Nanobody mutations at a helical surface of an anti-sigma factor antagonist

The binder covers a mostly helical surface of an anti-sigma factor antagonist from unclassified Acidobacteriota, where aliphatic side chains lie among serines and threonines, next to a loop glutamine. All effects on binding are model predictions, untested by any assay.

Target sequence: MKIDVRVRGGVQILDVEGKITIGRGDVALREAVQQQLAGGATRLLINLKDVSTIDSSGVGELVSAYTTVTNRGGKLKLVNLPPKVNDILQITQLITVFETFNDEEEAIGSF

Starting binder, a 125-residue nanobody: QVQLVETGGGLVQAGGSLRLSCAASGRTFSRDIMAWFRQAPGTEREFVALIWWVGLAQYADSVKGRFVISRDNDKNMAYLQMNSLKSEDTAIYYCGALGMENLLHPRAPEFYDYWGQGTQVTVSS

In silico complex, binder last:
Amino acid sequence: MKIDVRVRGGVQILDVEGKITIGRGDVALREAVQQQLAGGATRLLINLKDVSTIDSSGVGELVSAYTTVTNRGGKLKLVNLPPKVNDILQITQLITVFETFNDEEEAIGSF
Amino acid sequence: QVQLVETGGGLVQAGGSLRLSCAASGRTFSRDIMAWFRQAPGTEREFVALIWWVGLAQYADSVKGRFVISRDNDKNMAYLQMNSLKSEDTAIYYCGALGMENLLHPRAPEFYDYWGQGTQVTVSS
Repeated sequence: MKIDVRVRGGVQILDVEGKITIGRGDVALREAVQQQLAGGATRLLINLKDVSTIDSSGVGELVSAYTTVTNRGGKLKLVNLPPKVNDILQITQLITVFETFNDEEEAIGSF
Repeated sequence: QVQLVETGGGLVQAGGSLRLSCAASGRTFSRDIMAWFRQAPGTEREFVALIWWVGLAQYADSVKGRFVISRDNDKNMAYLQMNSLKSEDTAIYYCGALGMENLLHPRAPEFYDYWGQGTQVTVSS
């Protein structure tokens, strides 16, 4: 799994590519979010366009990232949910917890 | 051996409040979802509330705004504060724990690894 960081309009955009799954994928997500928070970031946007799948461990890390950012007074939002990821967030009822977007400009403007 | 024990049930008048507690032992539940389900006679066990280990809570629509779930990871405890109780809240309330391998099914009781014996809540009018 690969994560690249972009900064636009004061928003840290994490471009995630691959599988958010137990082992490498879930750890990589956790570490990338922690690095942004350690650097002082308070506005995180996770771009899921190139995510192929997510498992239970990946969902757990996504929830943990959201909660950690929120507890520090920040905001974590999602953009470009692939159908498979969207279905998993629907089944877990997490679609009502996360603020999600289909357009990056709209997501950035919502911060 | 893993054990979940519910306490705090009882008889209460409609509009009243109760607080349920779930004491977990036998292992740490630091990466488990803790949840409350309920079952009335002649019905299936239904989801009430769940809380992720990081404190994120989710609720059934029927209890939103009236019930508050919380947890204390240091004490291995989960709690359900039930306010504005209605007769339709009468049921046996069960505490459950959902492990990491089943996190995609947090509202489905058949996927929960651990259950308590339940505590009766009876709401009279």

Numbering is sequential along each chain and follows no antibody scheme. Each step mutates the current lead, initially the starting binder, and is compared with it.

Step 1. W52F+L104G+P106S makes predicted binding far weaker, and the lead is retained. In the lead, CDR2 residue W52 lies against target V59, V63 and L94, while in CDR3, L104 meets target S56 and V59 and P106 meets target T92. The variant cannot be placed reliably. Loss of nonpolar surface is a plausible cause, but no single mutation can be blamed.

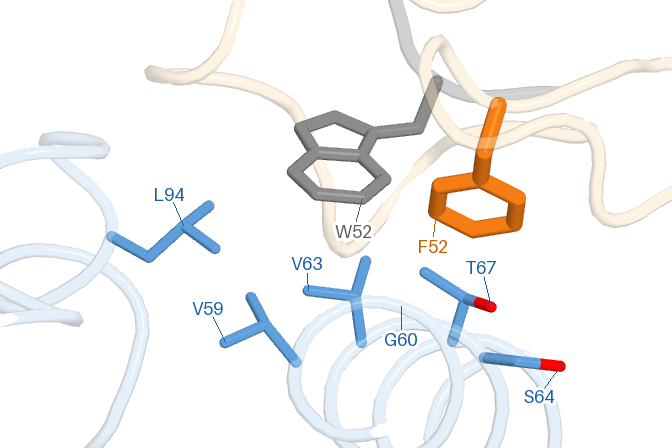
W52F near target V59, V63 and L94, with the old side chain gray, the new one orange and target residues blue. Here and below, any dashes link polar atoms that lie close in one sampled model; some don't hold up in repeat predictions, and the text doesn't count them.

Step 2. With L103I in CDR3, predicted affinity is higher, and the variant becomes the current lead. Leucine rests against target S56 and forms a backbone hydrogen bond to it, whereas isoleucine keeps only the packing. These contacts do not explain the gain.

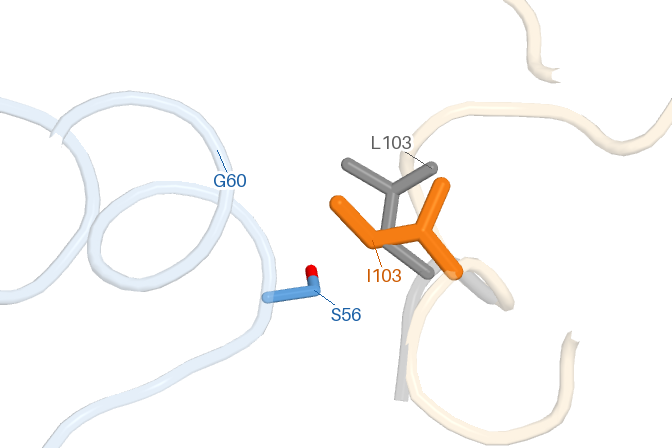
L103I beside target S56 and G60.

Step 3. I103Y leaves predicted binding about the same, so isoleucine stays. Tyrosine keeps the contact with target S56, restores the backbone hydrogen bond and reaches target G60, but binder M100 loses its packing against target S57. The changes may offset each other.

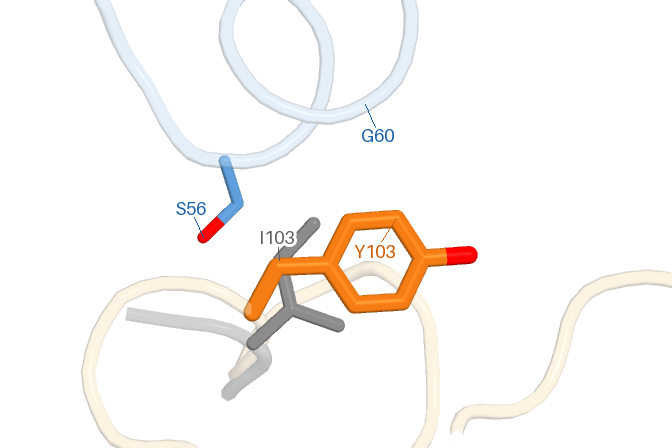
I103Y beside target S56 and G60.

Step 4. The CDR3 variant R107L is predicted to bind better and becomes the current lead. Both side chains lie against target Q93, suggesting that this contact needs aliphatic surface and no charge. Elsewhere, binder L56 gains contact with target Y66 and binder R31 loses its salt bridge to target E61, so the benefit may be partly indirect.

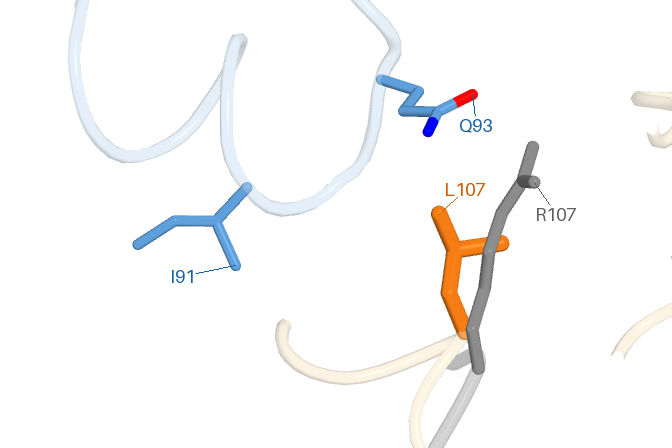
R107L with target I91 and Q93.

Step 5. Predicted affinity is essentially unchanged by P106L, which is not adopted here. Leucine sits against target T92 as proline does, so either nonpolar residue appears adequate. Binder I103 gains contact with target V59, while binder L56 leaves target Y66 and binder M100 loses its backbone hydrogen bond to target S56.

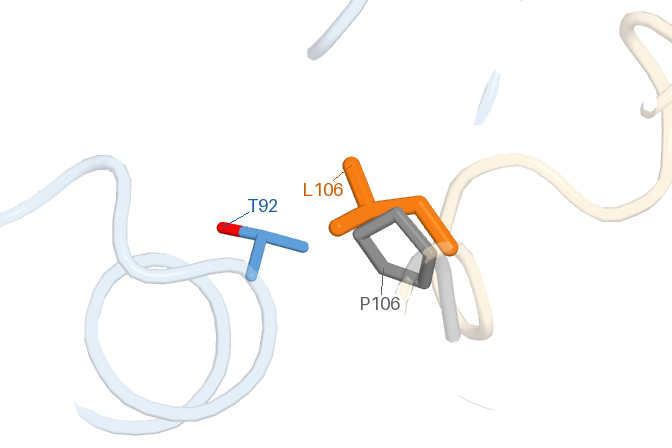
P106L next to target T92.

Step 6. L107V gives similar predicted binding, and the lead keeps leucine. Valine still meets target Q93, and binder L104 gains contact with target T92. A shorter aliphatic side chain seems sufficient here.

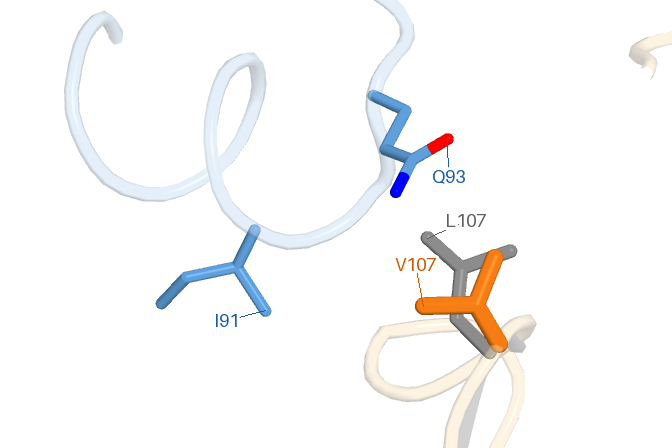
L107V with target I91 and Q93.

Step 7. After L56N in CDR2, predicted affinity is far lower, and the mutation is discarded. Leucine lies against target V63, Y66 and V97, whereas the variant has no dependable binding position. A polar amide is probably a poor substitute on this hydrophobic patch, where it would shed water with little hydrogen bonding in return.

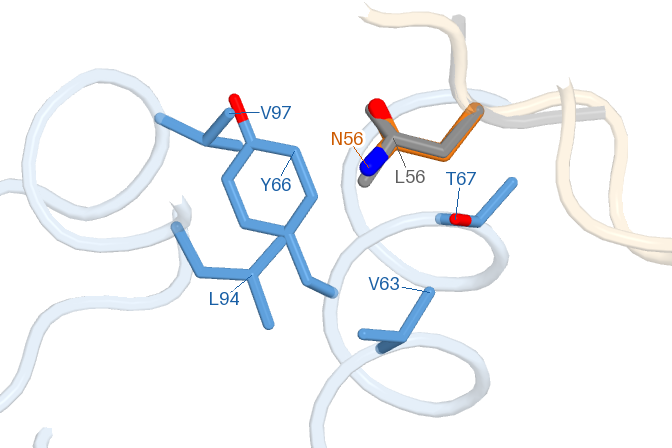
L56N laid onto the earlier design's pose, near target V63, Y66 and V97.

Step 8. V54Q+M100L+P106L makes predicted binding stronger, and all three mutations enter the current lead. In CDR2, V54 contacts target S64 and T67. Glutamine keeps these, reaches V63, and hydrogen bonds to S64 and the G60 backbone, although binder W53 loses contact with G60. In CDR3, M100 has a backbone hydrogen bond to target S56 and lies against S57, while L100 only grazes both. Position 106 stays against target T92. The glutamine's hydrogen bonds are a plausible source of the gain, especially as P106L alone is neutral in step 5, but V54Q is not tested separately.

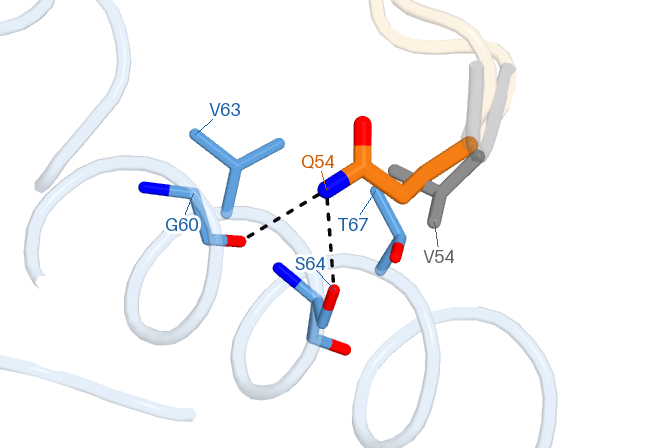
V54Q among target G60, V63, S64 and T67.

Step 9. E101F in CDR3 has little effect on predicted affinity and is not kept. Glutamate makes a backbone hydrogen bond to target S56, which phenylalanine merely brushes. Neither that bond nor the negative charge appears essential.

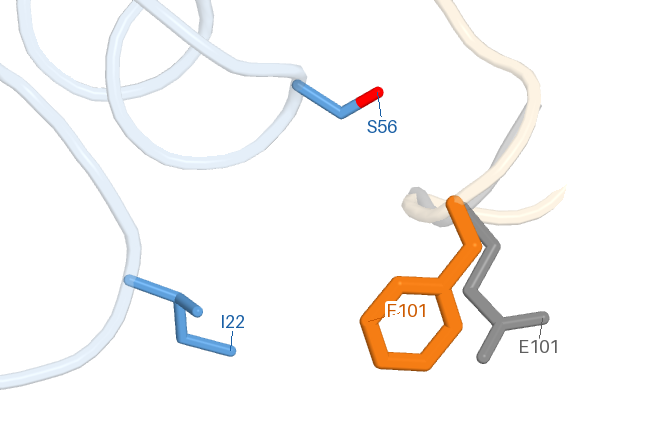
E101F near target I22 and S56.

Step 10. The A108K variant is predicted to bind about as well as the lead, which stands. Neither residue at this CDR3 position contacts the target consistently, which may explain why a charge is tolerated. Binder Q58 loses its hydrogen bond to the backbone of target Q93 without evident cost.

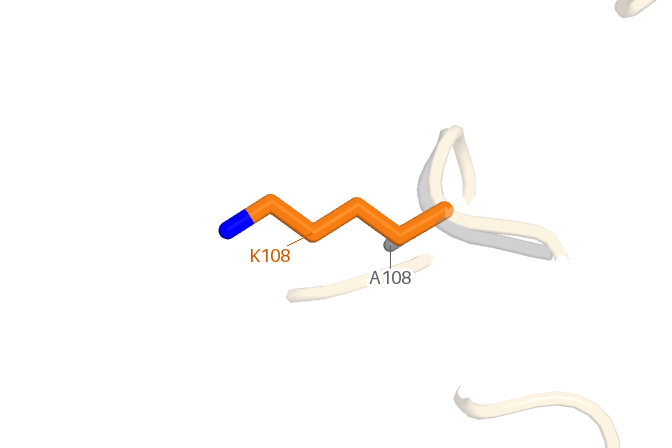
A108K, with no target residue close enough to be drawn.

Step 11. L56N, now applied to the step 8 lead, again makes predicted binding far weaker and is rejected. Leucine here contacts target V63 and V97, and the variant has no reliable placement. The hydrogen bonds available to binder Q54 apparently cannot make up for this hydrophobic contact.

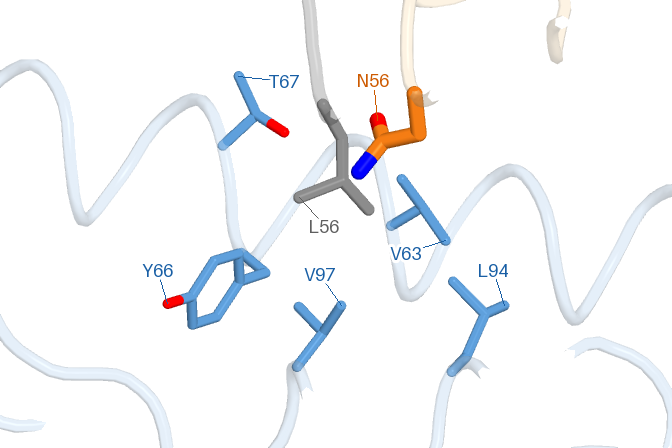
L56N near target V63, L94 and V97.

Step 12. With A57P+E101F+F111Y, predicted affinity stays level, and the lead is unchanged. Binder positions 57 in CDR2 and 111 in CDR3 have no persistent target contact before or after. F101 trades the backbone hydrogen bond to target S56 for glancing contact with I22 and S56, consistent with a peripheral role.

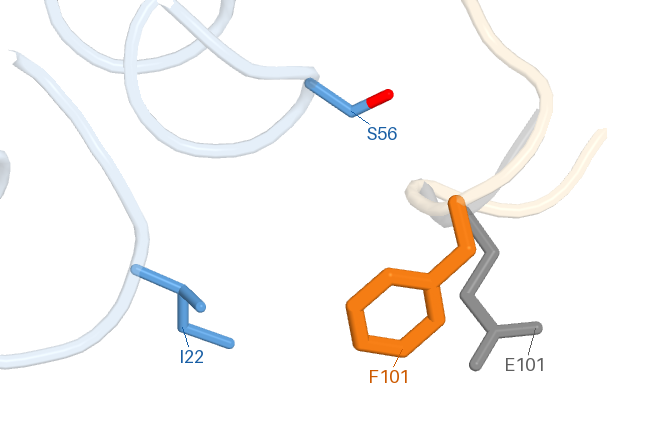
E101F near target I22 and S56.

Step 13. Predicted affinity is lower with L106T, so leucine stays. Leucine rests against target T92, which threonine hardly reaches. Since proline and leucine perform alike, the position seems to need nonpolar contact more than length, and the partly polar threonine supplies less of it.

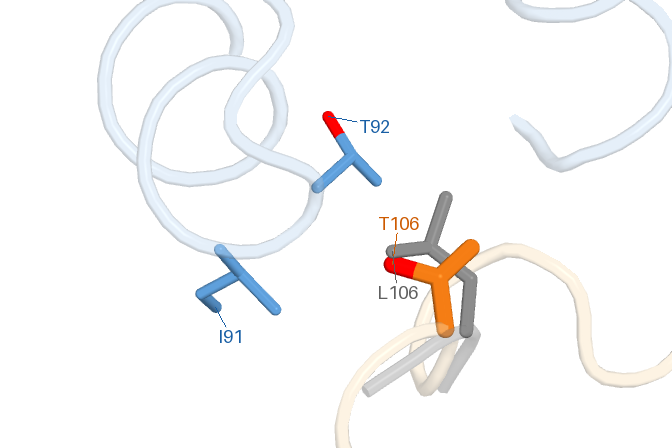
L106T beside target I91 and T92.

Step 14. Q54R+L100R+I103A is predicted to bind worse and is not carried forward. R54 retains only packing against target S64, losing glutamine's hydrogen bonds and its contacts with V63 and T67. A103 stays on target S56 and adds a backbone hydrogen bond there, but loses V59. R100 replaces leucine's marginal contacts with a salt bridge to target D26 and a hydrogen bond to S57. Binder W52 and W53 gain contact with target G60, W53 bonds to target S64, and binder Q58 loses its bond to target Q93. The losses at 54 and 103 may outweigh the gains, though the effects cannot be separated.

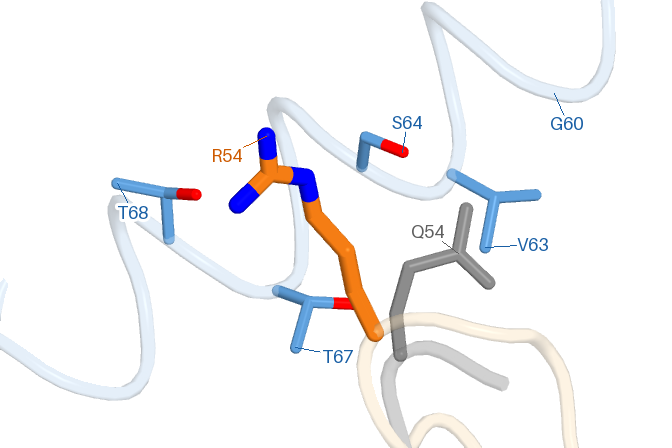
Q54R among target G60, V63, S64 and T67.

Step 15. L56M+L100A+L104P gives much lower predicted affinity, and the lead is retained. M56 keeps target V63 but exchanges V97 for L94. Where both CDR3 leucines make only light contact, A100 forms backbone hydrogen bonds with target S56 and S57, and P104 meets target D55, S56, I88 and T92. The binder shifts: its R31 pairs with target D26, W52 leaves target V63 and L94, and Q54 also leaves V63. Displacement from the hydrophobic patch probably costs more than the new contacts return.

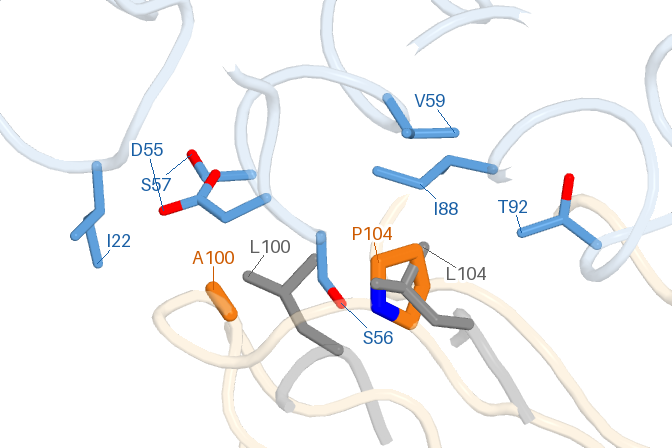
L104P and L100A near target D55, S56, S57, I88 and T92.

Step 16. N102S makes no appreciable difference to predicted binding and is not adopted. Neither asparagine nor serine at this CDR3 position holds a target contact, so the exchange presumably disturbs little.

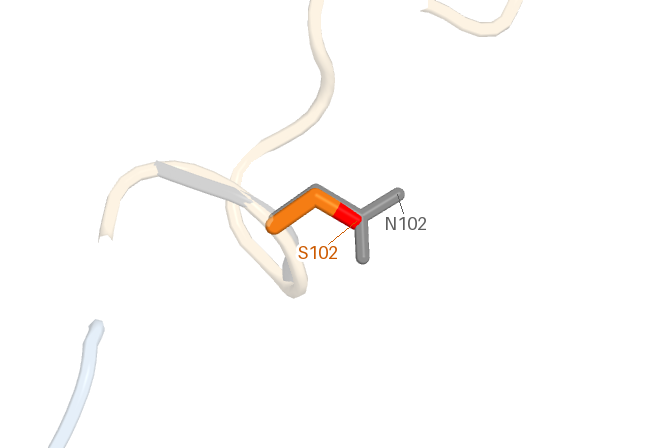
N102S, with no target residue near enough to be drawn.

Step 17. Predicted binding is far weaker with L56F+L104M+L107G, which is discarded. F56 keeps target V63 and V97 and adds L94, while M104 settles against target I88 and I91, which leucine only skims. G107 loses the contact with target Q93, binder Q58 loses its hydrogen bond there, and binder R31 approaches the like-charged target R30. Loosening around Q93 may contribute, but a poor fit of the other mutations cannot be excluded.

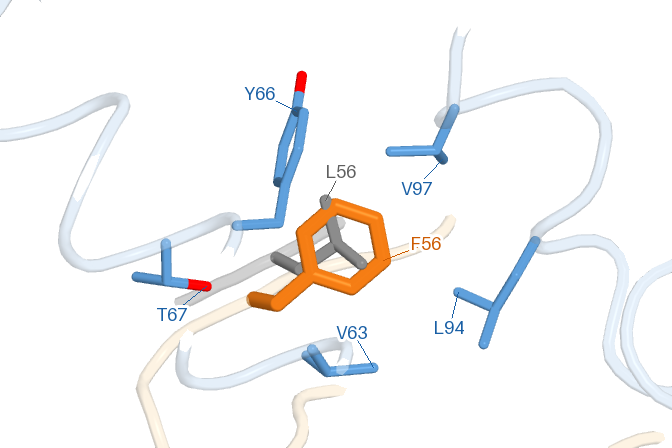
L56F near target V63, L94 and V97.

Step 18. Q54V+I103F+L104G is predicted to bind far worse, and the lead stands. In the lead, Q54 hydrogen bonds to target G60 and S64, I103 meets target S56 and V59, and L104 makes only light contacts. The variant cannot be positioned with confidence. Valine cannot form glutamine's side-chain bonds, and glycine may loosen CDR3. L104G also features in step 1, but is never tested alone.

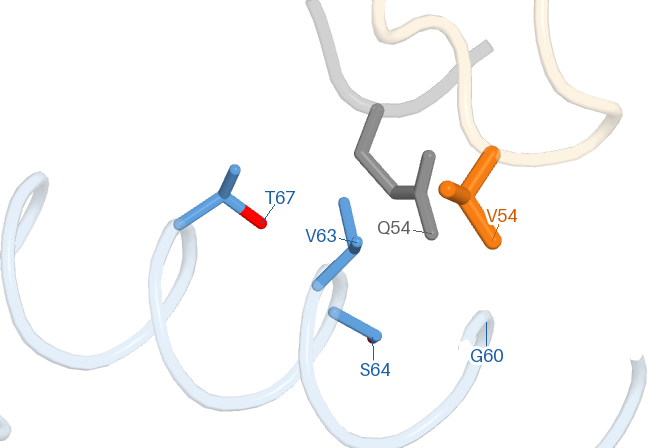
Q54V among target G60, V63, S64 and T67.

The best design is the step 8 lead, which carries V54Q+M100L+L103I+P106L+R107L. Its predicted affinity is far higher than that of the starting binder, and its interface is modelled with confidence.

Final sequence: QVQLVETGGGLVQAGGSLRLSCAASGRTFSRDIMAWFRQAPGTEREFVALIWWQGLAQYADSVKGRFVISRDNDKNMAYLQMNSLKSEDTAIYYCGALGLENILHLLAPEFYDYWGQGTQVTVSS

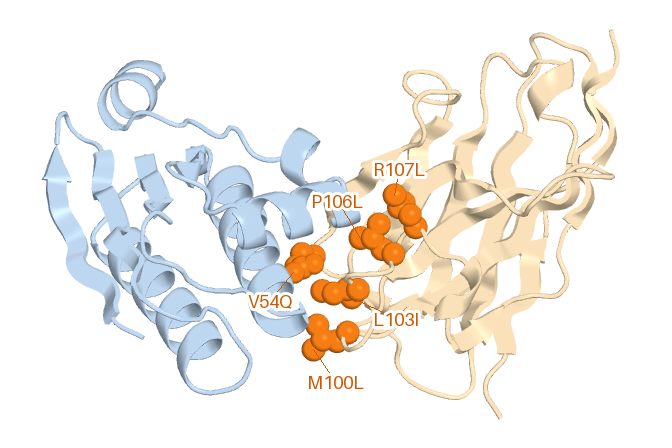
The final complex, with the target pale blue, the binder pale orange and side chains that differ from the start as orange spheres.

The predictions favor a binder whose CDR2 covers the hydrophobic patch of target V59, V63, L94 and V97 with W52 and L56, the evidence being clearest for leucine. Beside that patch, glutamines supply hydrogen bonds, from binder Q54 to target G60 and S64 and from binder Q58 to the backbone of target T92 and Q93. In CDR3, they favor isoleucine or tyrosine at 103 against target S56, leucine or proline at 106 against target T92, and leucine or valine at 107 against target Q93. Binder positions 57, 101, 102, 108 and 111 tolerate the substitutions tried. The predictions argue against polar replacements such as asparagine at 56 and threonine at 106 and, from combined mutations only, against arginine at 54, glycine or proline at 104 and glycine at 107.